The target is 2-amino-4-hydroxy-6-hydroxymethyldihydropteridine pyrophosphokinase from Leptospirillum, an enzyme of folate synthesis. Its binding site here is a patch of strands and neighboring loops, faced by a 64-residue minibinder with three helices. Every structure and binding change below comes from a computational model, and none has been measured.

Target sequence: MWFGVSLGGNLPGTPAAFSNVLRTVESDGCLTVLGVSDVYRTHPFGDASPPYWNQCFVGWTFLGGRAFFQKLECAERRFGRKGKGLLWPRRLDADLLFWHPGGGDLPERVVVPHPRLSLRPVLQLLLGEACRKGGVPFAFSGIPYPPGHPEGPPVPSGFLLFRRFSSACRKDSSA

Starting binder: MSKEEKDFLQSAKEDAKILTKKQQKKLLKRAEKVVKKNPGNSKDVKTMRRKLKIMKKVFKKANQ

This is the structural model for those sequences.
């Protein structure tokens, strides 16, 4: 079974949380990470809002969808939240972007392809990078072509900050 | 064959249609490494070994 995951968050500790999730997934005996995008700073709500950190990864597993999703949720809880006040800081969100060939035994509440994937060119671009690096067909995402492909959508223009931060937060993108 | 293994069989058949022979060989090599890293006789490990057998059979048939 093939999977694609988006990692996101808007706190100073977010890139470290991404590294912790990847280390946990890579050390899991049942999961194989095939491709990892760089870590990027993004502006999901324009320049007047706090920027986000984003990263995508793709892989393959022998697991059924329920077992995989439980592992993803566990990693999100372990590295994503620290108890503070009424509104908890979001160090990490971990979203399942695709589970190919789809169906299987994913929890009924889990929708794949993720509804935001088709709506957010940033996620498509980072997922495209992860797929390229991992040799995973991008079409498994449910989108035929990534941004920047001749038959695909254009590369988003709001990515200037995105390119400048990718190297500072990570030394090796391969798994 | 369990439902999980039937779903995996169907997944492997779809992979054989979409993946090139080179991609199938690379996936099999990775899958074999995963099985080697999971020694023992637990139910989950036995299921993983049966799934690897399914992949090998499906990819062999697709490339005859």
């Amino acid at each position: 079974m093939w999977f694609g995951v988006s990692l996101g968050g808007n706190l100073p500790g977010t890139p470290a949380a991404f590294s912790n999730v990847l280390r946990t997934v890579e050390s899991d005996g049942c999961l194989t990470v095939l491709g990892v995008s760089d870590v990027y700073r993004t502006h999901p709500f324009g320049d007047a809002s706090p920027p986000y950190w984003n990263q995508c990864f793709v892989g393959w597993t022998f697991l059924g969808g329920r077992a995989f999703f439980q592992k993803l949720e566990c990693a999100e809880r372990r590295f994503g939240r620290k108890g503070k006040g009424l509104l908890w800081p979001r160090r990490l969100d971990a979203d399942l972007l695709f589970w190919h060939p789809g169906g299987g035994d994913l929890p009924e509440r889990v929708v794949v392809p993720h509804p935001r994937l088709s709506l957010r060119p940033v996620l498509q671009l980072l997922l495209g990078e992860a797929c390229r690096k991992g040799g995973v067909p991008f079409a498994f995402s449910g989108i035929p072509y990534p941004p920047g492909h001749p038959e695909g959508p254009p590369v988003p223009s709001g990515f200037l900050l995105f390119r400048r931060f990718s190297s500072a937060c990570r030394k090796d993108s391969s798994a | 064959m369990s439902k999980e293994e039937k779903d995996f069989l169907q997944s492997a058949k779809e992979d054989a249609k979409i993946l090139t022979k080179k991609q199938q060989k690379k996936l099999l090599k990775r899958a074999e490494k995963v099985v080697k890293k999971n020694p023992g006789n637990s139910k989950d490990v036995k299921t993983m070994r049966r799934k690897l057998k399914i992949m090998k059979k499906v990819f062999k048939k697709a490339n005859q």

The site includes the target's aromatic W2, W60 and F62, with T32 and L34 on a strand, H100 and P101 in another stretch, and F140 on a helix. Each mutant is built on the baseline, meaning the best design so far, and compared with it. Swaps always refer to the binder.

## Mutant 1: K51I

The binder's K51, in helix 3, rests against target F62 and hydrogen-bonds to its backbone. Is binding lost with K51I?

Result: Yes, predicted binding declines steeply, and the baseline stays.

The model cannot place this mutant with confidence. Lysine offers a long hydrocarbon stem ending in a charged hydrogen-bond donor, and the site may depend on that combination, which isoleucine lacks.

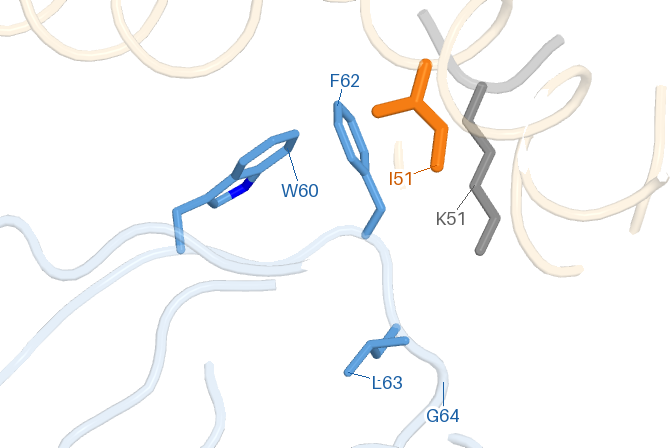
K51I near target W60, F62, L63 and G64, with the old side chain in gray, the new one in orange and target residues in blue. The close-ups each come from a single predicted structure, whose polar contacts are dashed; the text goes by what most predictions agree on, which may be fewer bonds.

## Mutant 2: L52V

Next door, L52 also leans on target F62. Does binding survive L52V intact?

Result: No, it is predicted to weaken sharply, so L52 stays.

Again no reliable pose emerges. Valine is shorter and less comfortable in a helix, so leucine's particular shape may matter more than hydrophobicity alone.

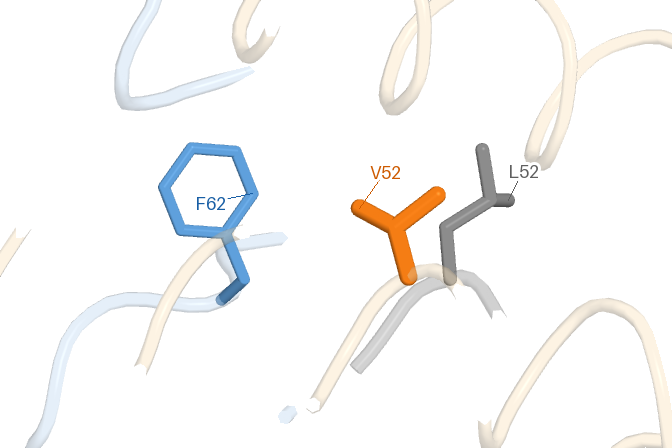
L52V beside target F62.

## Mutant 3: E4D/K37R

In helix 1, E4 just grazes target F62 and G64, while K37 in helix 2 has no lasting contact with the target. Is E4D/K37R bad news for binding?

Result: No, good news: predicted binding rises, and this becomes the baseline.

D4 only brushes G64, and R37 finds no regular partner. Both swaps preserve charge, and the contacts explain neither the gain nor which swap supplies it.

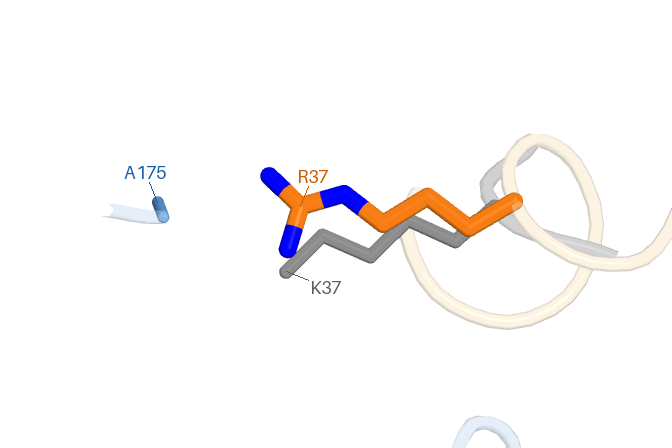
K37R, shown with target A175.

## Mutant 4: D4L/S11Y/L52R

D4 sits lightly against target G64, S11 in helix 1 meets P101, and L52 meets F62. Does D4L/S11Y/L52R increase binding, decrease it or leave it unchanged?

Result: Predicted binding decreases greatly, and the swaps are dropped.

The model settles on no convincing complex. Tyrosine may crowd the target's P101 loop, and arginine puts charge at a hydrophobic contact, but no single swap can be blamed.

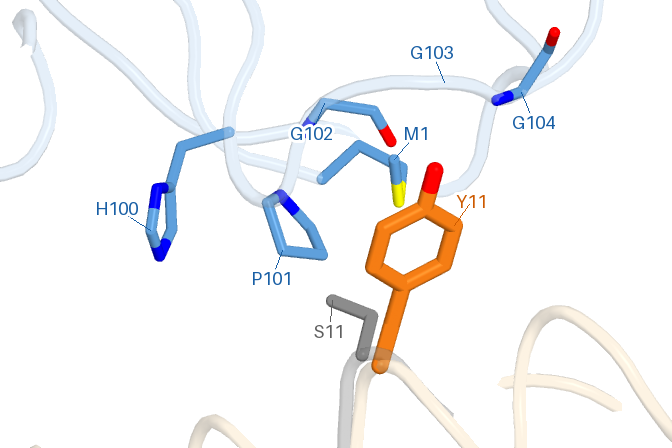
S11Y laid onto the earlier design's pose, near target M1 and H100 through G104.

## Mutant 5: V34I/N38F/L52I

V34 in helix 2 and L52 both touch target F62, and the loop residue N38 hydrogen-bonds to the backbone of target G29. Could V34I/N38F/L52I boost binding?

Result: No, the model expects far weaker binding, so the baseline holds.

The binder adopts a different pose, with I34 on target T32, F38 on W2 and L34, and I52 still on F62. Phenylalanine cannot make asparagine's side-chain hydrogen bond, which may help explain the move.

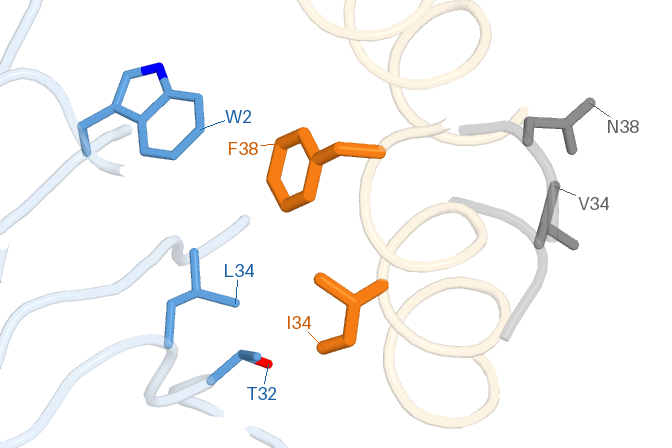
V34I and N38F near target W2, T32 and L34, with the old binder laid onto the new pose.

## Mutant 6: D15W

D15, in helix 1, lies against target W2 and hydrogen-bonds to it. Does D15W weaken or strengthen the binder's grip?

Result: It weakens the predicted grip considerably, and is set aside.

W15 spreads across target M1, W2, W60 and P101, but the hydrogen bond to W2 goes, and binder M55 loses a contact it has in the baseline with F62. In this setting, the big ring may be hard to fit without disturbing packing elsewhere.

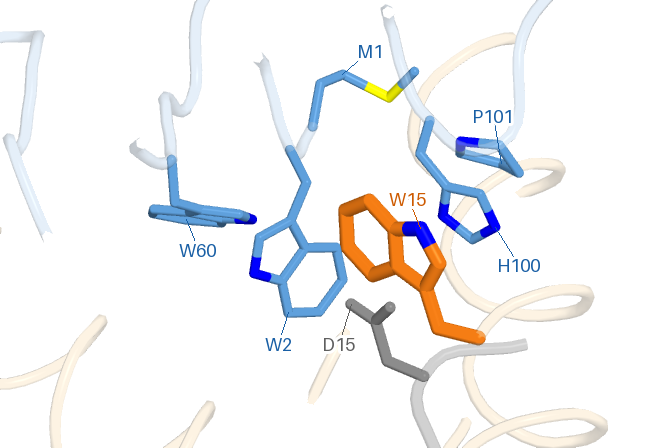
D15W among target M1, W2, W60, H100 and P101.

## Mutant 7: D7N/R30Y/R37Q

D7 in helix 1 skims target G104, R30 in helix 2 lies on L34, and R37 has no stable partner. Is binding lost with D7N/R30Y/R37Q?

Result: Yes, computed binding falls a long way, and nothing is kept.

Y30 still meets target L34, N7 and Q37 make no lasting contacts, and binder M55 comes off F62. Each swap removes a charge, but their individual effects cannot be separated.

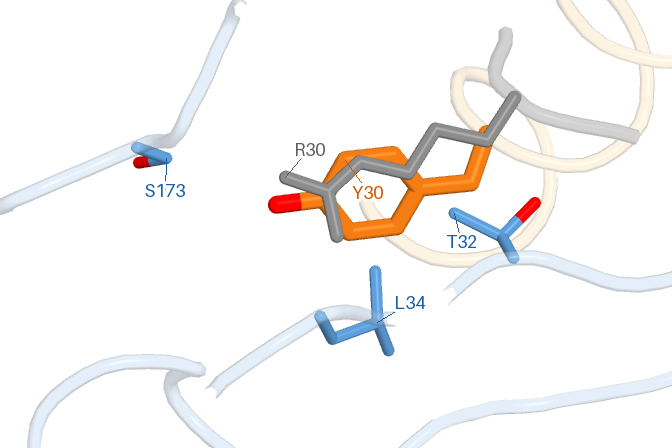
R30Y with target T32, L34 and S173.

## Mutant 8: A31L/V35T/L52M

A31 in helix 2 nestles against target W60 and F62, while V35 and L52 both contact F62. Does binding survive A31L/V35T/L52M intact?

Result: No, it weakens in the model, and the baseline stands.

L31 keeps both aromatic partners, but the pose shifts and T35 and M52 lose touch with the target. Binder Q23, K26 and R30 gain contacts with target G135, K133 and V33, respectively. Meanwhile S11 leaves P101, K51 loses its hydrogen bond and M55 leaves F62. The bulkier L31 may be levering the binder out of position.

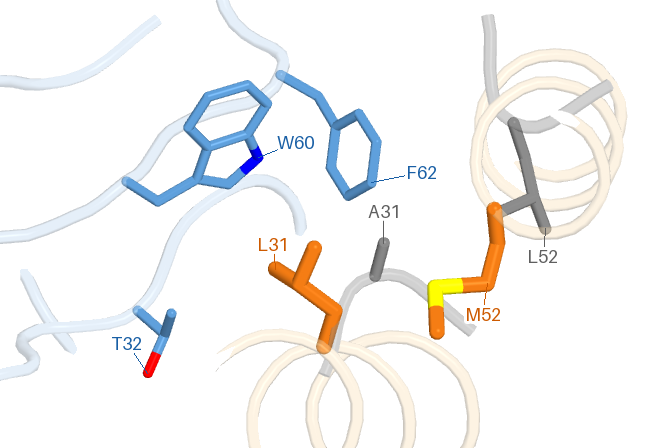
A31L and L52M around target T32, W60 and F62.

## Mutant 9: S11D

The small, neutral S11 sits against target P101. Is S11D bad news for binding?

Result: Yes, predicted binding suffers badly, so serine remains.

No dependable pose is found. The space beside the proline may be too snug for a larger side chain, especially a charged one that prefers water.

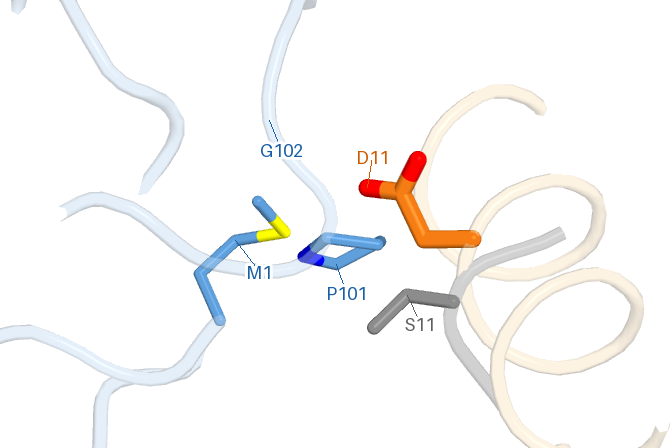
S11D near target M1, P101 and G102.

## Mutant 10: R30I

The binder's R30 lies along target L34. Does R30I leave binding increased, decreased or unchanged?

Result: Increased, according to the model, and R30I joins the baseline.

I30 settles against target T32, and binder E14 gains a hydrogen bond to H100. A compact hydrophobic side chain plausibly suits this strand surface. The gain comes even though binder D4 and D7 now sit near the like-charged target D105.

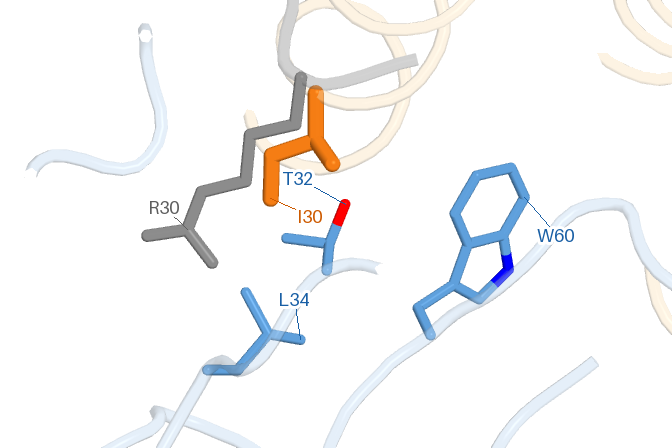
R30I with target T32, L34 and W60.

## Mutant 11: M48A

M48, in helix 3, reaches both C30 and F62 on the target. Could M48A boost binding?

Result: No, it is expected to reduce binding, and M48 is retained.

A48 touches F62 but not C30. Binder V34 picks up C30 and T32, I30 slides from T32 to L34, E14 loses its bond to H100, and D7 moves away from D105. The rearrangement apparently fails to replace methionine's reach.

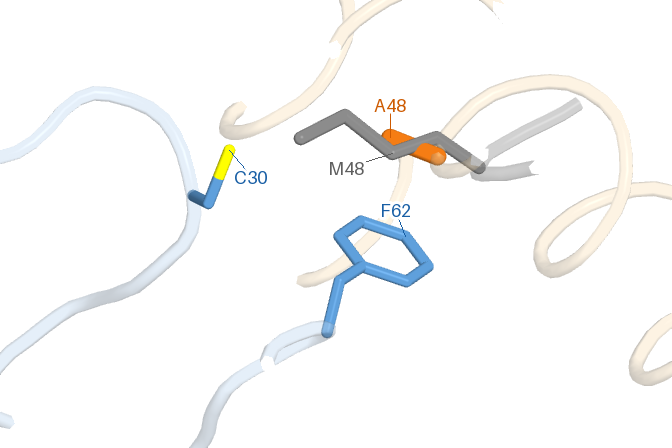
M48A beside target C30 and F62.

## Mutant 12: K51N

K51 still lies on target F62 and bonds to its backbone. Does K51N weaken or strengthen the grip?

Result: The modelled grip is much weaker, so lysine stays.

N51 preserves both interactions with F62. Elsewhere, binder N38 gains packing against G29 and E14 loses its bond to H100. These modest changes hardly explain the drop, but they suggest that a hydrogen bond at 51 is not enough, and that lysine's length or charge counts too.

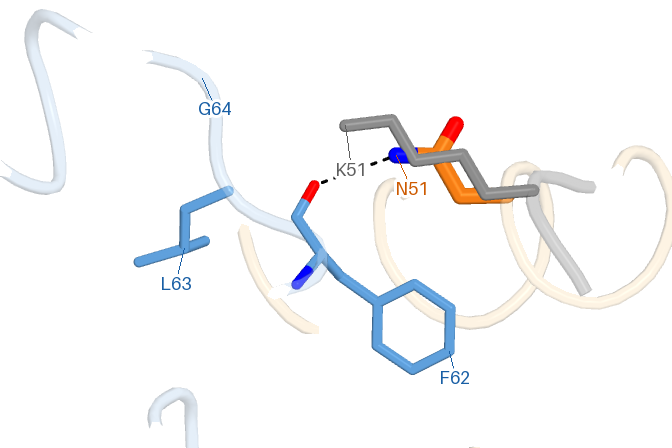
K51N next to target F62, L63 and G64.

## Mutant 13: F8A

F8, in helix 1, presses against target W60 and F62. Is binding lost with F8A?

Result: Yes, predicted binding declines heavily, and the baseline is unchanged.

A8 makes no sustained contact. The E14 bond to target H100 also goes, and binder D4 and D7 drift from D105. The phenyl ring probably anchors helix 1 on the aromatic patch.

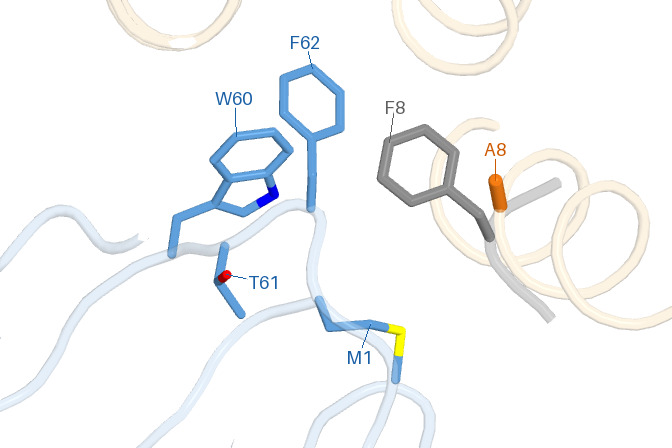
F8A with target M1, W60, T61 and F62.

## Mutant 14: K51S/L52F

K51 has its packing and backbone bond with target F62, which L52 only grazes in the current baseline. Does binding survive K51S/L52F intact?

Result: No, computed binding weakens, and neither swap is carried forward.

Both S51 and F52 contact F62, but the backbone bond is gone. Binder E14 also lets go of H100, and M48 of C30. The drop is milder than for the other swaps at 51, so F52 may partly compensate, though it is never tested alone.

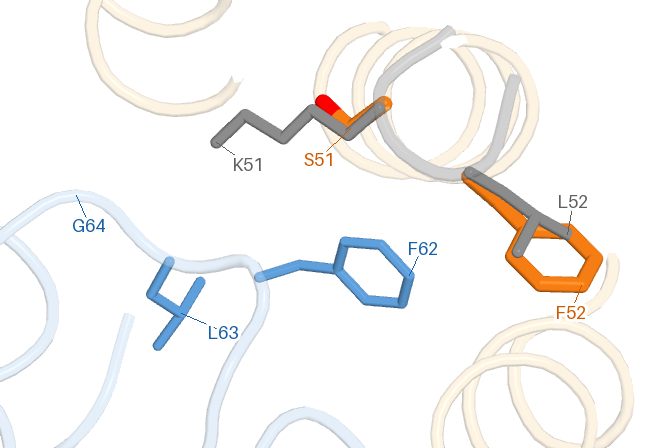
K51S and L52F beside target F62, L63 and G64.

## Mutant 15: F8D

Back in helix 1, F8 bridges target W60 and F62. Is F8D bad news for binding?

Result: Yes, binding is predicted to suffer severely, and F8 stays.

The model offers no trustworthy pose. Like alanine, aspartate removes the ring, and it also brings charge to a hydrophobic surface. Both results point to a need for nonpolar bulk here.

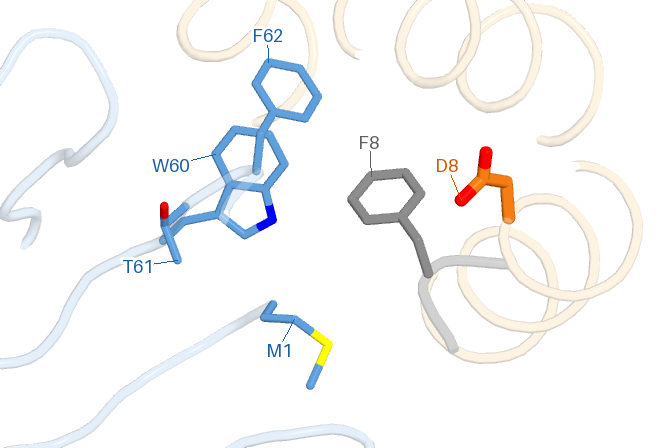
F8D with target M1, W60, T61 and F62.

## Mutant 16: E14V/D15W/A31G

E14 hydrogen-bonds to target H100 and touches P101, D15 bonds to and lies on W2, and A31 meets W60 and F62. Does E14V/D15W/A31G increase binding, decrease it or leave it unchanged?

Result: Predicted binding increases, and all three swaps enter the baseline.

V14 stays on P101. W15 contacts target M1, W2, W60, H100 and P101, and now supplies a hydrogen bond to H100. G31 only brushes F62, and binder V35 leaves it. I30 extends to L34 and W60, R37 bonds to T32, and D4 and D7 move clear of D105.

D15W alone fares poorly on an earlier baseline, so context appears to matter. The smaller residues at 14 and 31 may let the tryptophan settle, but R30I is also present now, and no mutant isolates the cause.

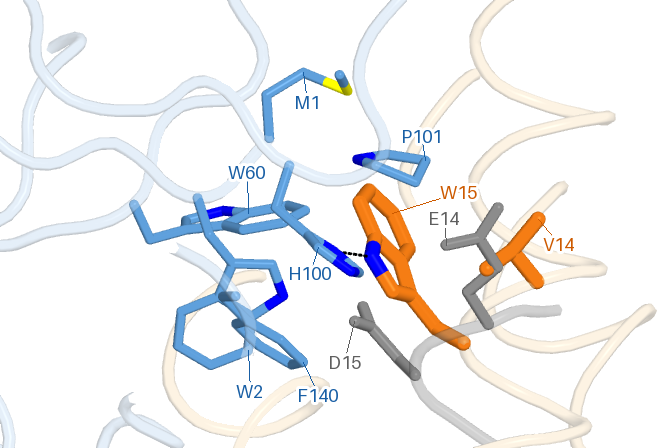
D15W and E14V among target M1, W2, W60, H100, P101 and F140.

## What this target wants

The best design is mutant 16, which carries E4D/E14V/D15W/R30I/A31G/K37R and is predicted to bind far better than the start, with a confidently modelled interface.

Final binder: MSKDEKDFLQSAKVWAKILTKKQQKKLLKIGEKVVKRNPGNSKDVKTMRRKLKIMKKVFKKANQ

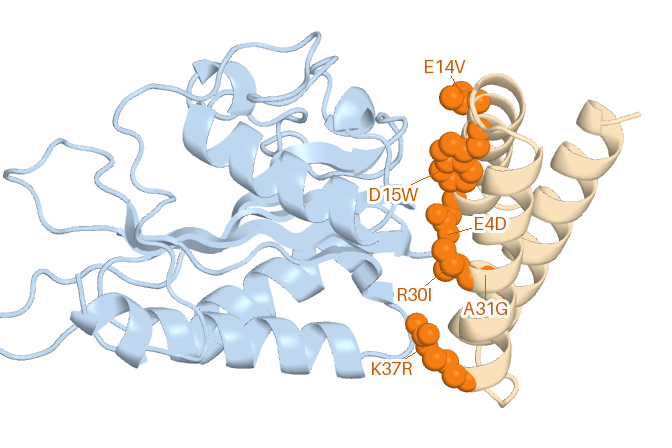
The final complex, with the target in pale blue, the binder in pale orange and side chains that differ from the start as orange spheres.

The predictions favor hydrophobic coverage of target W60 and F62. On the binder, that means an aromatic ring at 8, methionine's reach at 48 and leucine at 52, with L27, V34 and M55 completing the contact. Position 51 does best as lysine, lying along F62 and bonding to its backbone.

Around that center, they favor a small, neutral residue at 11 against target P101, and isoleucine at 30 against T32, L34 and W60. Tryptophan at 15 fits between target W2 and H100, but is favored only in the design that also has V14, I30 and G31. At the edges, binder I18 meets target F140, while R37 and N38 hydrogen-bond to the loop around G29.

The predictions argue against charge at 8 or 11, trimming the side chains at 8, 48 or 52, and replacing K51. They also caution against judging a swap by its contacts alone, since a residue can keep its partners or add new ones while the design as a whole gets worse.